# Designing a minibinder against nucleoside 2-deoxyribosyltransferase

Our target is a nucleoside 2-deoxyribosyltransferase from Pseudomonadota. The site is the face of an alanine-rich helix, together with neighbouring strands, loops and the end of the chain.

Here is the target: MTQRWYVAGPMTGLPDLNFPAFHAAAATLRAAGHHVENPAEINADPKAGWVDCMRADIQRLVTCDAVLLLPGWRNSRGATLEHHIAQALGLQLVDAS

And here is our 85-residue starting minibinder: DERLSEELRRALRELLELMEPIARRLGRDAEKGLEKPKRAVERGEMTRELAKLVIIAGKILAQEDPANAERIYEVIERIRELLRQ

Predicted structure:
Amino acid sequence: MTQRWYVAGPMTGLPDLNFPAFHAAAATLRAAGHHVENPAEINADPKAGWVDCMRADIQRLVTCDAVLLLPGWRNSRGATLEHHIAQALGLQLVDAS
Amino acid sequence: DERLSEELRRALRELLELMEPIARRLGRDAEKGLEKPKRAVERGEMTRELAKLVIIAGKILAQEDPANAERIYEVIERIRELLRQ
Repeated sequence: MTQRWYVAGPMTGLPDLNFPAFHAAAATLRAAGHHVENPAEINADPKAGWVDCMRADIQRLVTCDAVLLLPGWRNSRGATLEHHIAQALGLQLVDAS
Repeated sequence: DERLSEELRRALRELLELMEPIARRLGRDAEKGLEKPKRAVERGEMTRELAKLVIIAGKILAQEDPANAERIYEVIERIRELLRQ
């Protein structure tokens, strides 16, 4: 069954902004036939402000059916906020920690 | 050097073997995505970073095969334990 997935996880302070993990998750979900909103593709600029990134990311998140939570998401301000929003909206949550 | 212990390498091989039939069922793109990690395990070239990516993919593929998901999660947990050593 095709769904729309959002990938949530930490970026700030990690090697390569953790993009390899985001891209691997997105590639795997797409190979399984799903549509994926990948923040590493949405907001590629590491110098973009946090609020602007969050606004763009939340616009995509609310269109999704499910969220994949990458390892370390509990230590990310953005990912924990997205997790809270996803819970409030009743999205499917899968923890890939 | 991020080369991995033989015990960890064997656990990663087992995980990839469990993932392979799921990926094959999903299609050529999914099956092709396993080629690089499989080569890395067989050649002793698997890194800690690539192993973490394999774990992520394994959890996703387990969602596509609930009947075999429990075993996949067990092998993943063993890999995580070995990575902490």

Every structure and verdict here is predicted by a model, not observed in an experiment.

The binder works mainly through its third helix. Its I60 sits among target A25, T28, L29 and L68, while its K59 and E64 form hydrogen bonds nearby. Each candidate modifies the running best, initially this starting design, and is compared with it.

## 1. Positions 60 and 80

We begin with I60→F + R80→N, and the modelled interface deteriorates sharply. Binder I60 normally nestles between the target's helix and strand, and R80 rests against target S97. The candidate has no reliable pose. Phenylalanine may be too bulky, but we cannot separate the two changes.

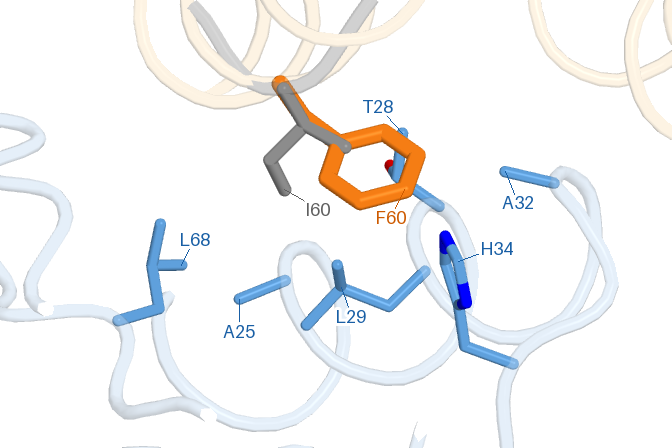
Binder I60→F laid onto the earlier pose, with the old side chain gray, the new one orange and target residues, including A25, T28, L29 and L68, blue. In every panel, a dashed line is a polar contact in that particular model; only those that persist from model to model count as bonds in the text.

## 2. Positions 29 and 63

With D29→K + Q63→R, the modelled interface improves greatly. On helix 2, lysine settles against target A31, which aspartate only grazes. On helix 3, arginine keeps glutamine's contact with target V94, reaches W5 and hydrogen-bonds to Q92. Longer reach plausibly helps at either position. This becomes the running best.

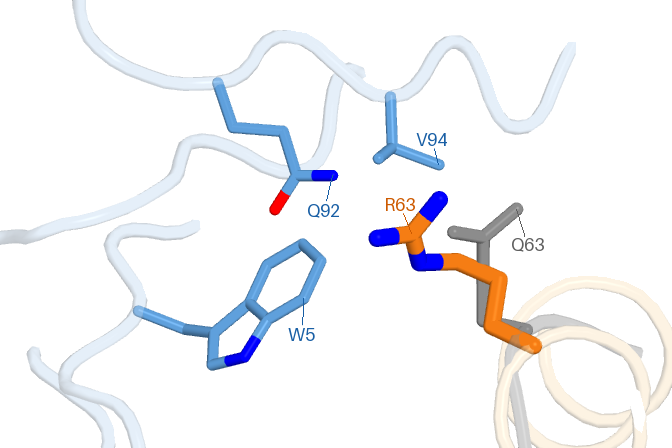
Binder Q63→R beside target W5, Q92 and V94.

## 3. Positions 59 and 64

Next comes K59→S + E64→T, and the modelled interface deteriorates badly. In the running best, K59 hydrogen-bonds to the target backbone at D95 and S97, and E64 to target H34. Serine and threonine are probably too short to span those gaps, though the candidate cannot be placed confidently enough to check.

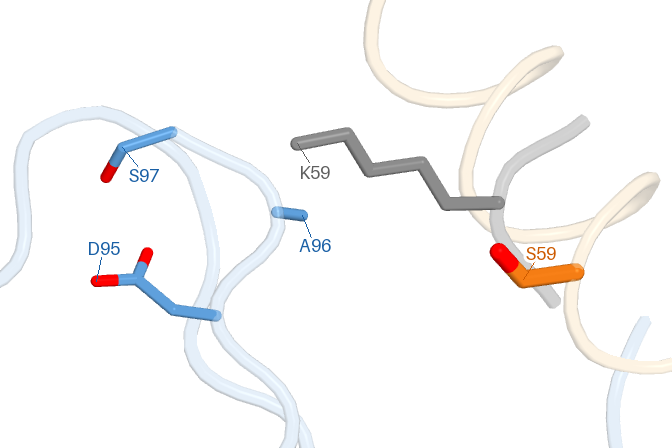
Binder K59→S beside target D95, A96 and S97.

## 4. Positions 60 and 64

What about I60→Y + E64→F? The modelled interface deteriorates severely, and the binder's position becomes uncertain. Tyrosine may crowd the nonpolar patch around target L29 and L68, while phenylalanine cannot reproduce glutamate's hydrogen bond to target H34.

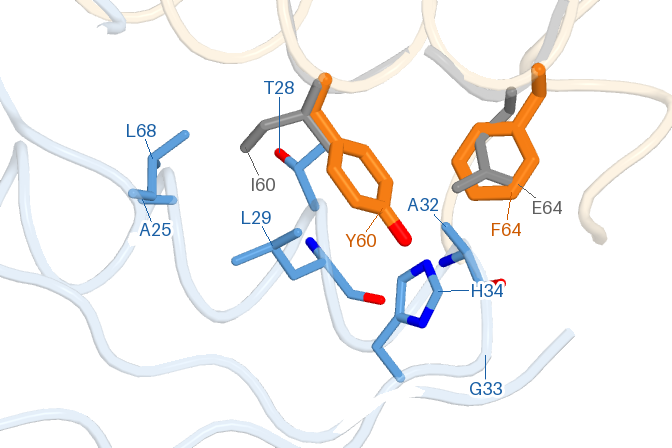
Binder I60→Y + E64→F laid onto the earlier pose, near target T28, L29, H34 and L68.

## 5. Positions 31 and 32

E31→K + K32→R leaves the modelled interface essentially unchanged. Neither helix 2 position makes a steady contact with the target, before or after, which probably explains why even a charge reversal matters so little. We keep the running best.

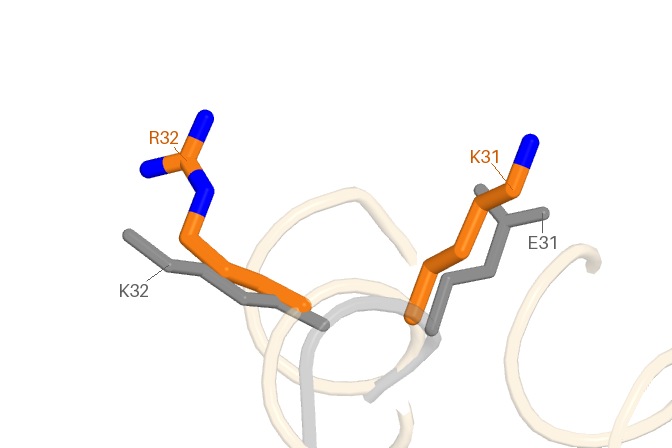
Binder E31→K + K32→R, with no target residue close enough to draw.

## 6. Positions 6 and 57

Now take E6→P + A57→Q: the modelled interface improves. Position 6, in helix 1, has no lasting target contact in either form. At 57, in helix 3, both alanine and glutamine lie against target T28. Glutamine might offer more surface, but the contacts do not explain the gain. We carry both changes forward.

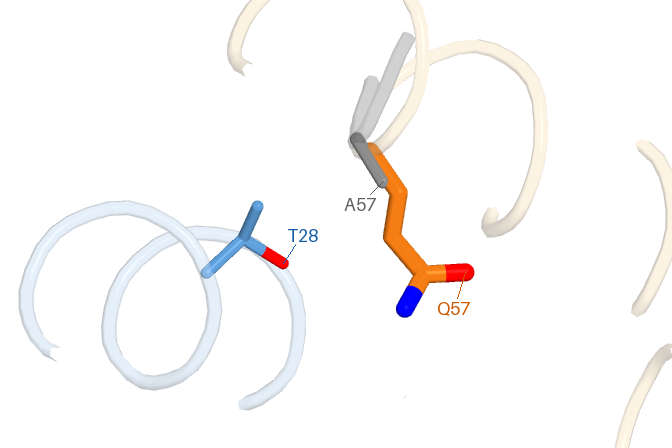
Binder A57→Q beside target T28.

## 7. Positions 57 and 59

Under Q57→F + K59→H, the modelled interface deteriorates steeply. No dependable pose emerges, so we reason from the old contacts. A rigid ring may fit poorly against target T28, and histidine may lack lysine's reach to the backbone of target S97.

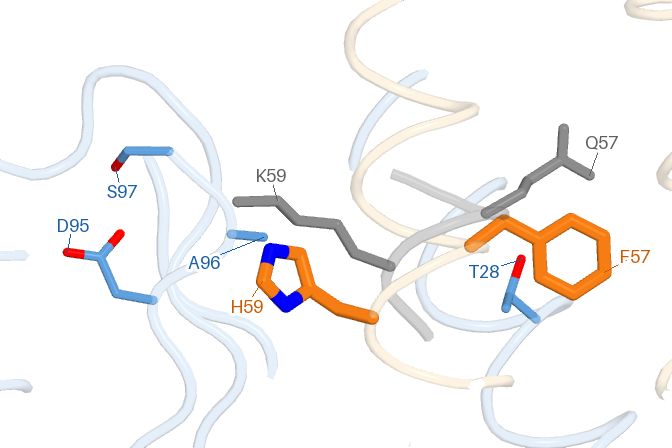
Binder Q57→F + K59→H with target T28, D95, A96 and S97.

## 8. Positions 64 and 80

We turn to E64→Q + R80→E, and the modelled interface deteriorates. Binder Q64 still touches target A32, but the hydrogen bond to H34 is gone. On helix 4, E80 loses arginine's bond to the backbone of target S97 and hardly reaches that residue, perhaps repelled by the chain's terminal carboxylate. A new bond from binder K59 to the backbone of target A96 apparently does not compensate.

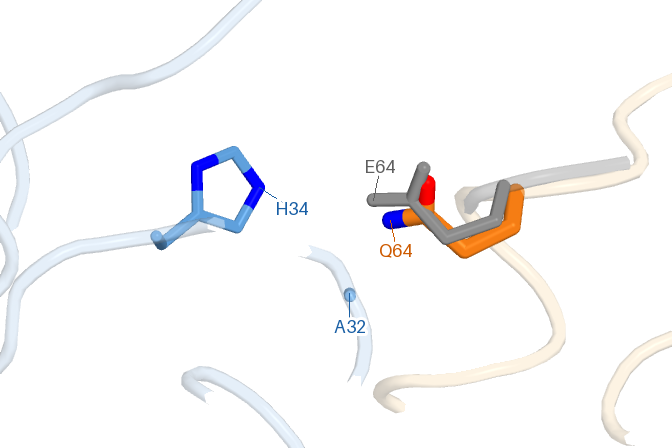
Binder E64→Q beside target A32 and H34.

## 9. Positions 53 and 80

With L53→I + R80→K, the modelled interface improves. On helix 3, isoleucine keeps leucine's contacts with target P20 and A21 but gives up A24, and binder I56 also leaves target A21. Lysine preserves arginine's packing and backbone hydrogen bond at target S97. Nothing in these contacts accounts for the gain, but the pair joins the running best.

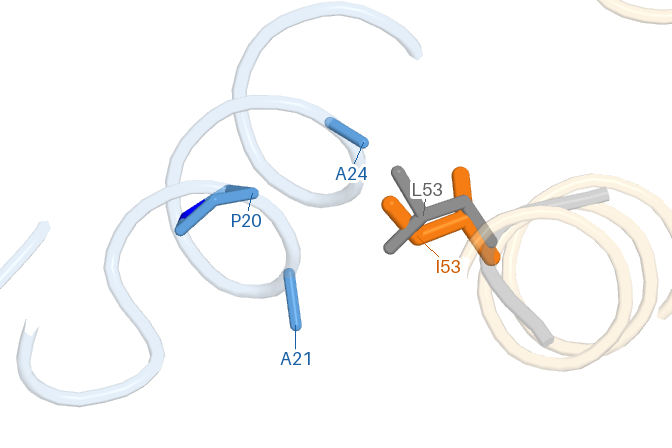
Binder L53→I beside target P20, A21 and A24.

## 10. Positions 29 and 30

Consider K29→L + A30→M. The modelled interface deteriorates sharply. Leucine maintains the contact with target A31, and methionine spreads over target T28, A31 and A32, where alanine merely brushes A31. But binder I53, I60 and L61 lose target A21, A25 and T28, respectively. This suggests that extra bulk on helix 2 props helix 3 away from the target.

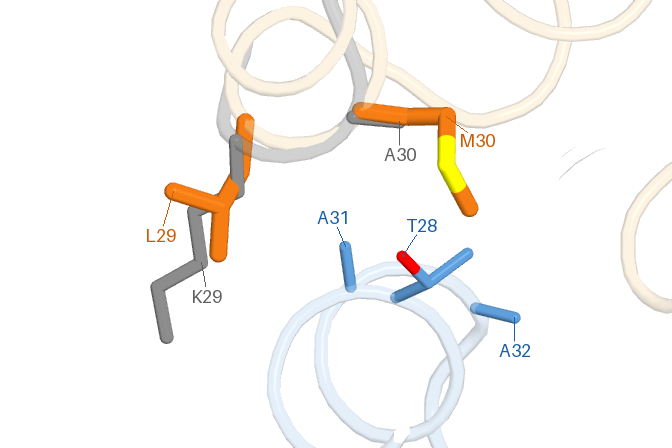
Binder K29→L + A30→M with target T28, A31 and A32.

## 11. Positions 57 and 61

Q57→H + L61→F makes the modelled interface deteriorate greatly, leaving no trustworthy pose. Both original side chains meet target T28, from successive turns of helix 3. There may be too little room for rings around that threonine.

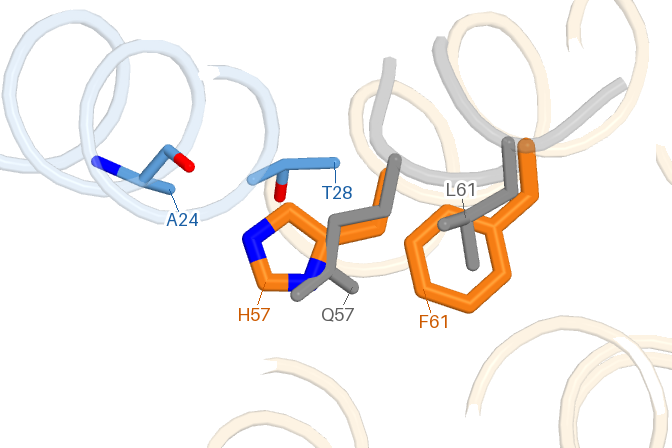
Binder Q57→H + L61→F beside target A24 and T28.

## 12. Positions 53 and 61

And I53→M + L61→W? The modelled interface deteriorates heavily, and the binder finds no convincing placement. Methionine replaces a compact, branched contact with target P20 and A21, while tryptophan may overfill leucine's space beside target T28. Either could be responsible.

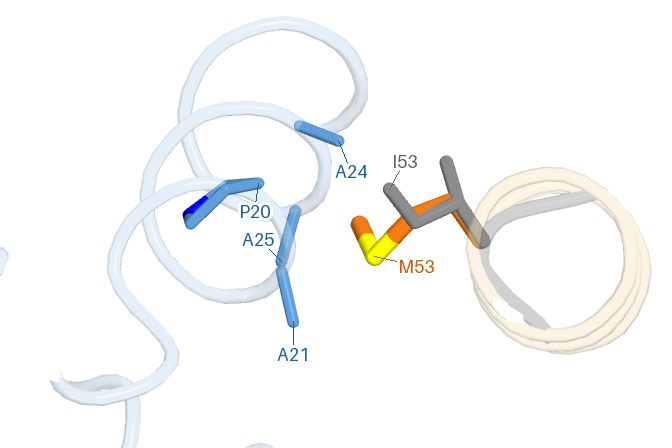
Binder I53→M laid onto the earlier pose, near target P20, A21, A24 and A25.

## 13. Positions 30 and 60

For A30→F + I60→L, we see a large deterioration in the modelled interface, with the pose unresolved. Phenylalanine may collide with the target helix where alanine just skims A31. Leucine branches differently from isoleucine and could fit less well around target L29 and L68, but we never see it alone.

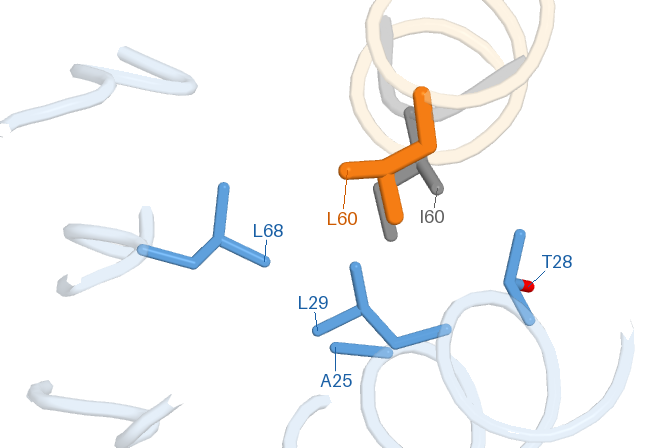
Binder I60→L among target A25, T28, L29 and L68.

## 14. Positions 29 and 60

This candidate carries K29→M + I60→F, and its modelled interface deteriorates drastically. The binder cannot be positioned reliably. Methionine could plausibly cover target A31 as lysine does, so suspicion falls on the ring in isoleucine's patch around target L29. That fits candidates 1 and 4, although none isolates position 60.

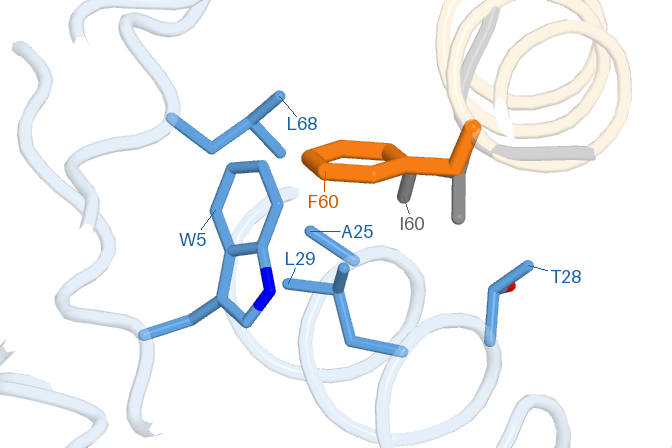
Binder I60→F laid onto the earlier pose, near target W5, A25, T28, L29 and L68.

## 15. Positions 30 and 61

With A30→V + L61→Q, the modelled interface deteriorates strongly, and no clear pose remains. Valine adds branching near target A31 and favors helices less than alanine does. Glutamine puts a polar amide where leucine meets target T28. Both are plausible costs.

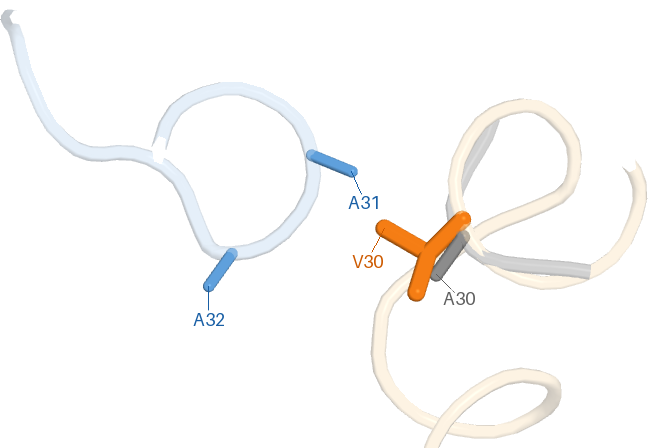
Binder A30→V laid onto the earlier pose, near target A31 and A32.

## 16. Positions 30 and 53

Now A30→N + I53→E: the modelled interface deteriorates by a wide margin, leaving the new contacts unknown. Target P20 and A21 offer isoleucine a nonpolar surface that probably suits a charged glutamate poorly. Asparagine may also crowd the gap beside target A31.

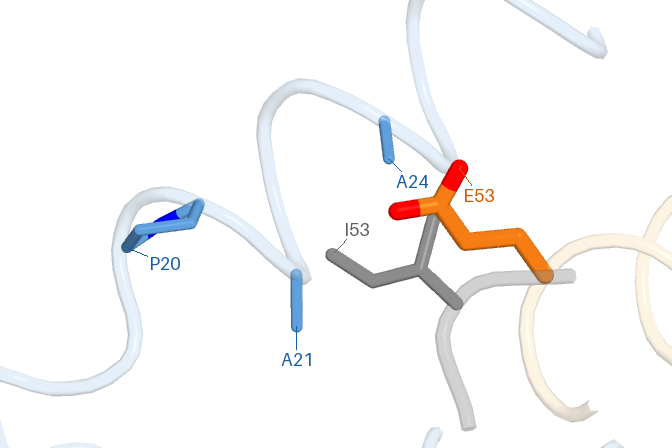
Binder I53→E beside target P20, A21 and A24.

## 17. Positions 29 and 63

After K29→Y + R63→K, the modelled interface deteriorates. Tyrosine only glances off target A31, where lysine lies against it. At 63, both arginine and lysine contact target W5 and V94; arginine's earlier bond to Q92 is already absent in the running best. The visible loss is at 29, though arginine's flat end may also suit tryptophan better.

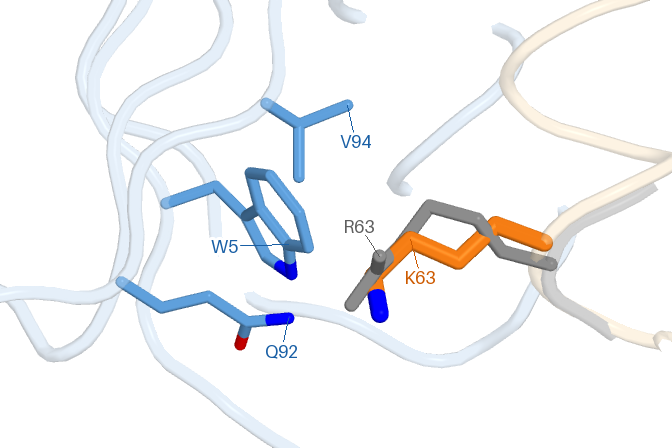
Binder R63→K beside target W5, Q92 and V94.

## 18. Positions 29 and 49

What does K29→N + E49→M do? The modelled interface deteriorates severely. The shorter asparagine scarcely reaches target A31, and binder E64 loses its hydrogen bond to target H34. Position 49, on helix 3, goes from no steady contact to a faint touch on target N18, which seems a poor exchange.

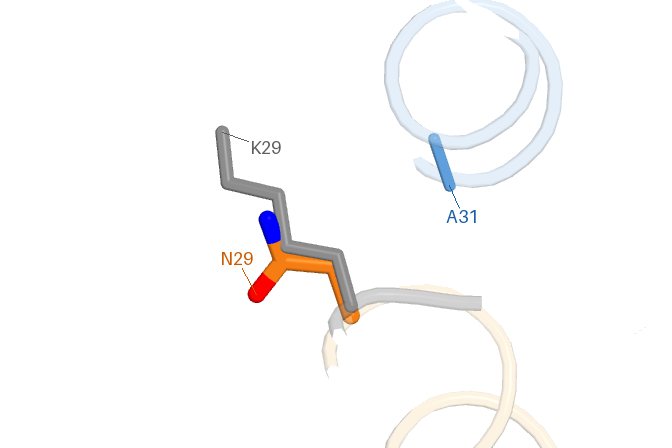
Binder K29→N beside target A31.

## 19. Positions 26 and 56

With L26→F + I56→V, the modelled interface holds about level. On helix 1, phenylalanine retains leucine's contact with target A32. On helix 3, valine keeps target L70 and P71 and trades A25 for A96. Elsewhere, binder R63 regains its bond to target Q92 and E64 leans on target H34, while K59 loses its bond to target D95 and K80 its packing against target S97. These shifts seem to cancel, and the running best stays.

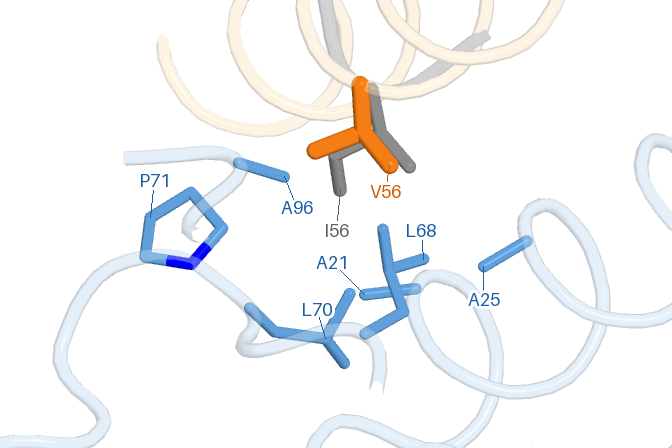
Binder I56→V with target residues including A25, L70, P71 and A96.

## What this target wants

The overall best is candidate 9, which carries E6→P + D29→K + L53→I + A57→Q + Q63→R + R80→K. Its modelled interface is confidently predicted and greatly improved over the start.

Here is its sequence: DERLSPELRRALRELLELMEPIARRLGRKAEKGLEKPKRAVERGEMTRELAKIVIIQGKILAREDPANAERIYEVIERIKELLRQ

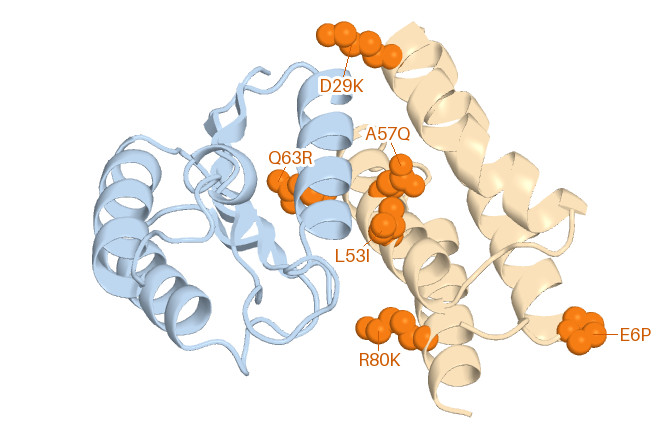
The final complex, with the target pale blue, the binder pale orange and side chains that differ from the start as orange spheres.

Because the changes come in pairs, our lessons about single positions are inferences. The predictions favor a helix 3 with a compact, nonpolar face: I53 on target P20 and A21, isoleucine or valine at 56 on target L70 and P71, and I60 among target A25, T28, L29 and L68. Binder Q57 and L61 flank target T28.

Around that core, they favor long, charged side chains. Binder K29 reaches target A31, R63 lies on target W5 and V94, and E64 hydrogen-bonds to target H34. Binder K59 and a basic residue at 80 donate hydrogen bonds to the backbone at the target's tail.

A ring appears tolerated at binder position 26. The predictions disfavor candidates with rings at 57, 60 or 61, anything larger than alanine at 30, or replacements that give up the hydrogen bonds to target H34 and S97.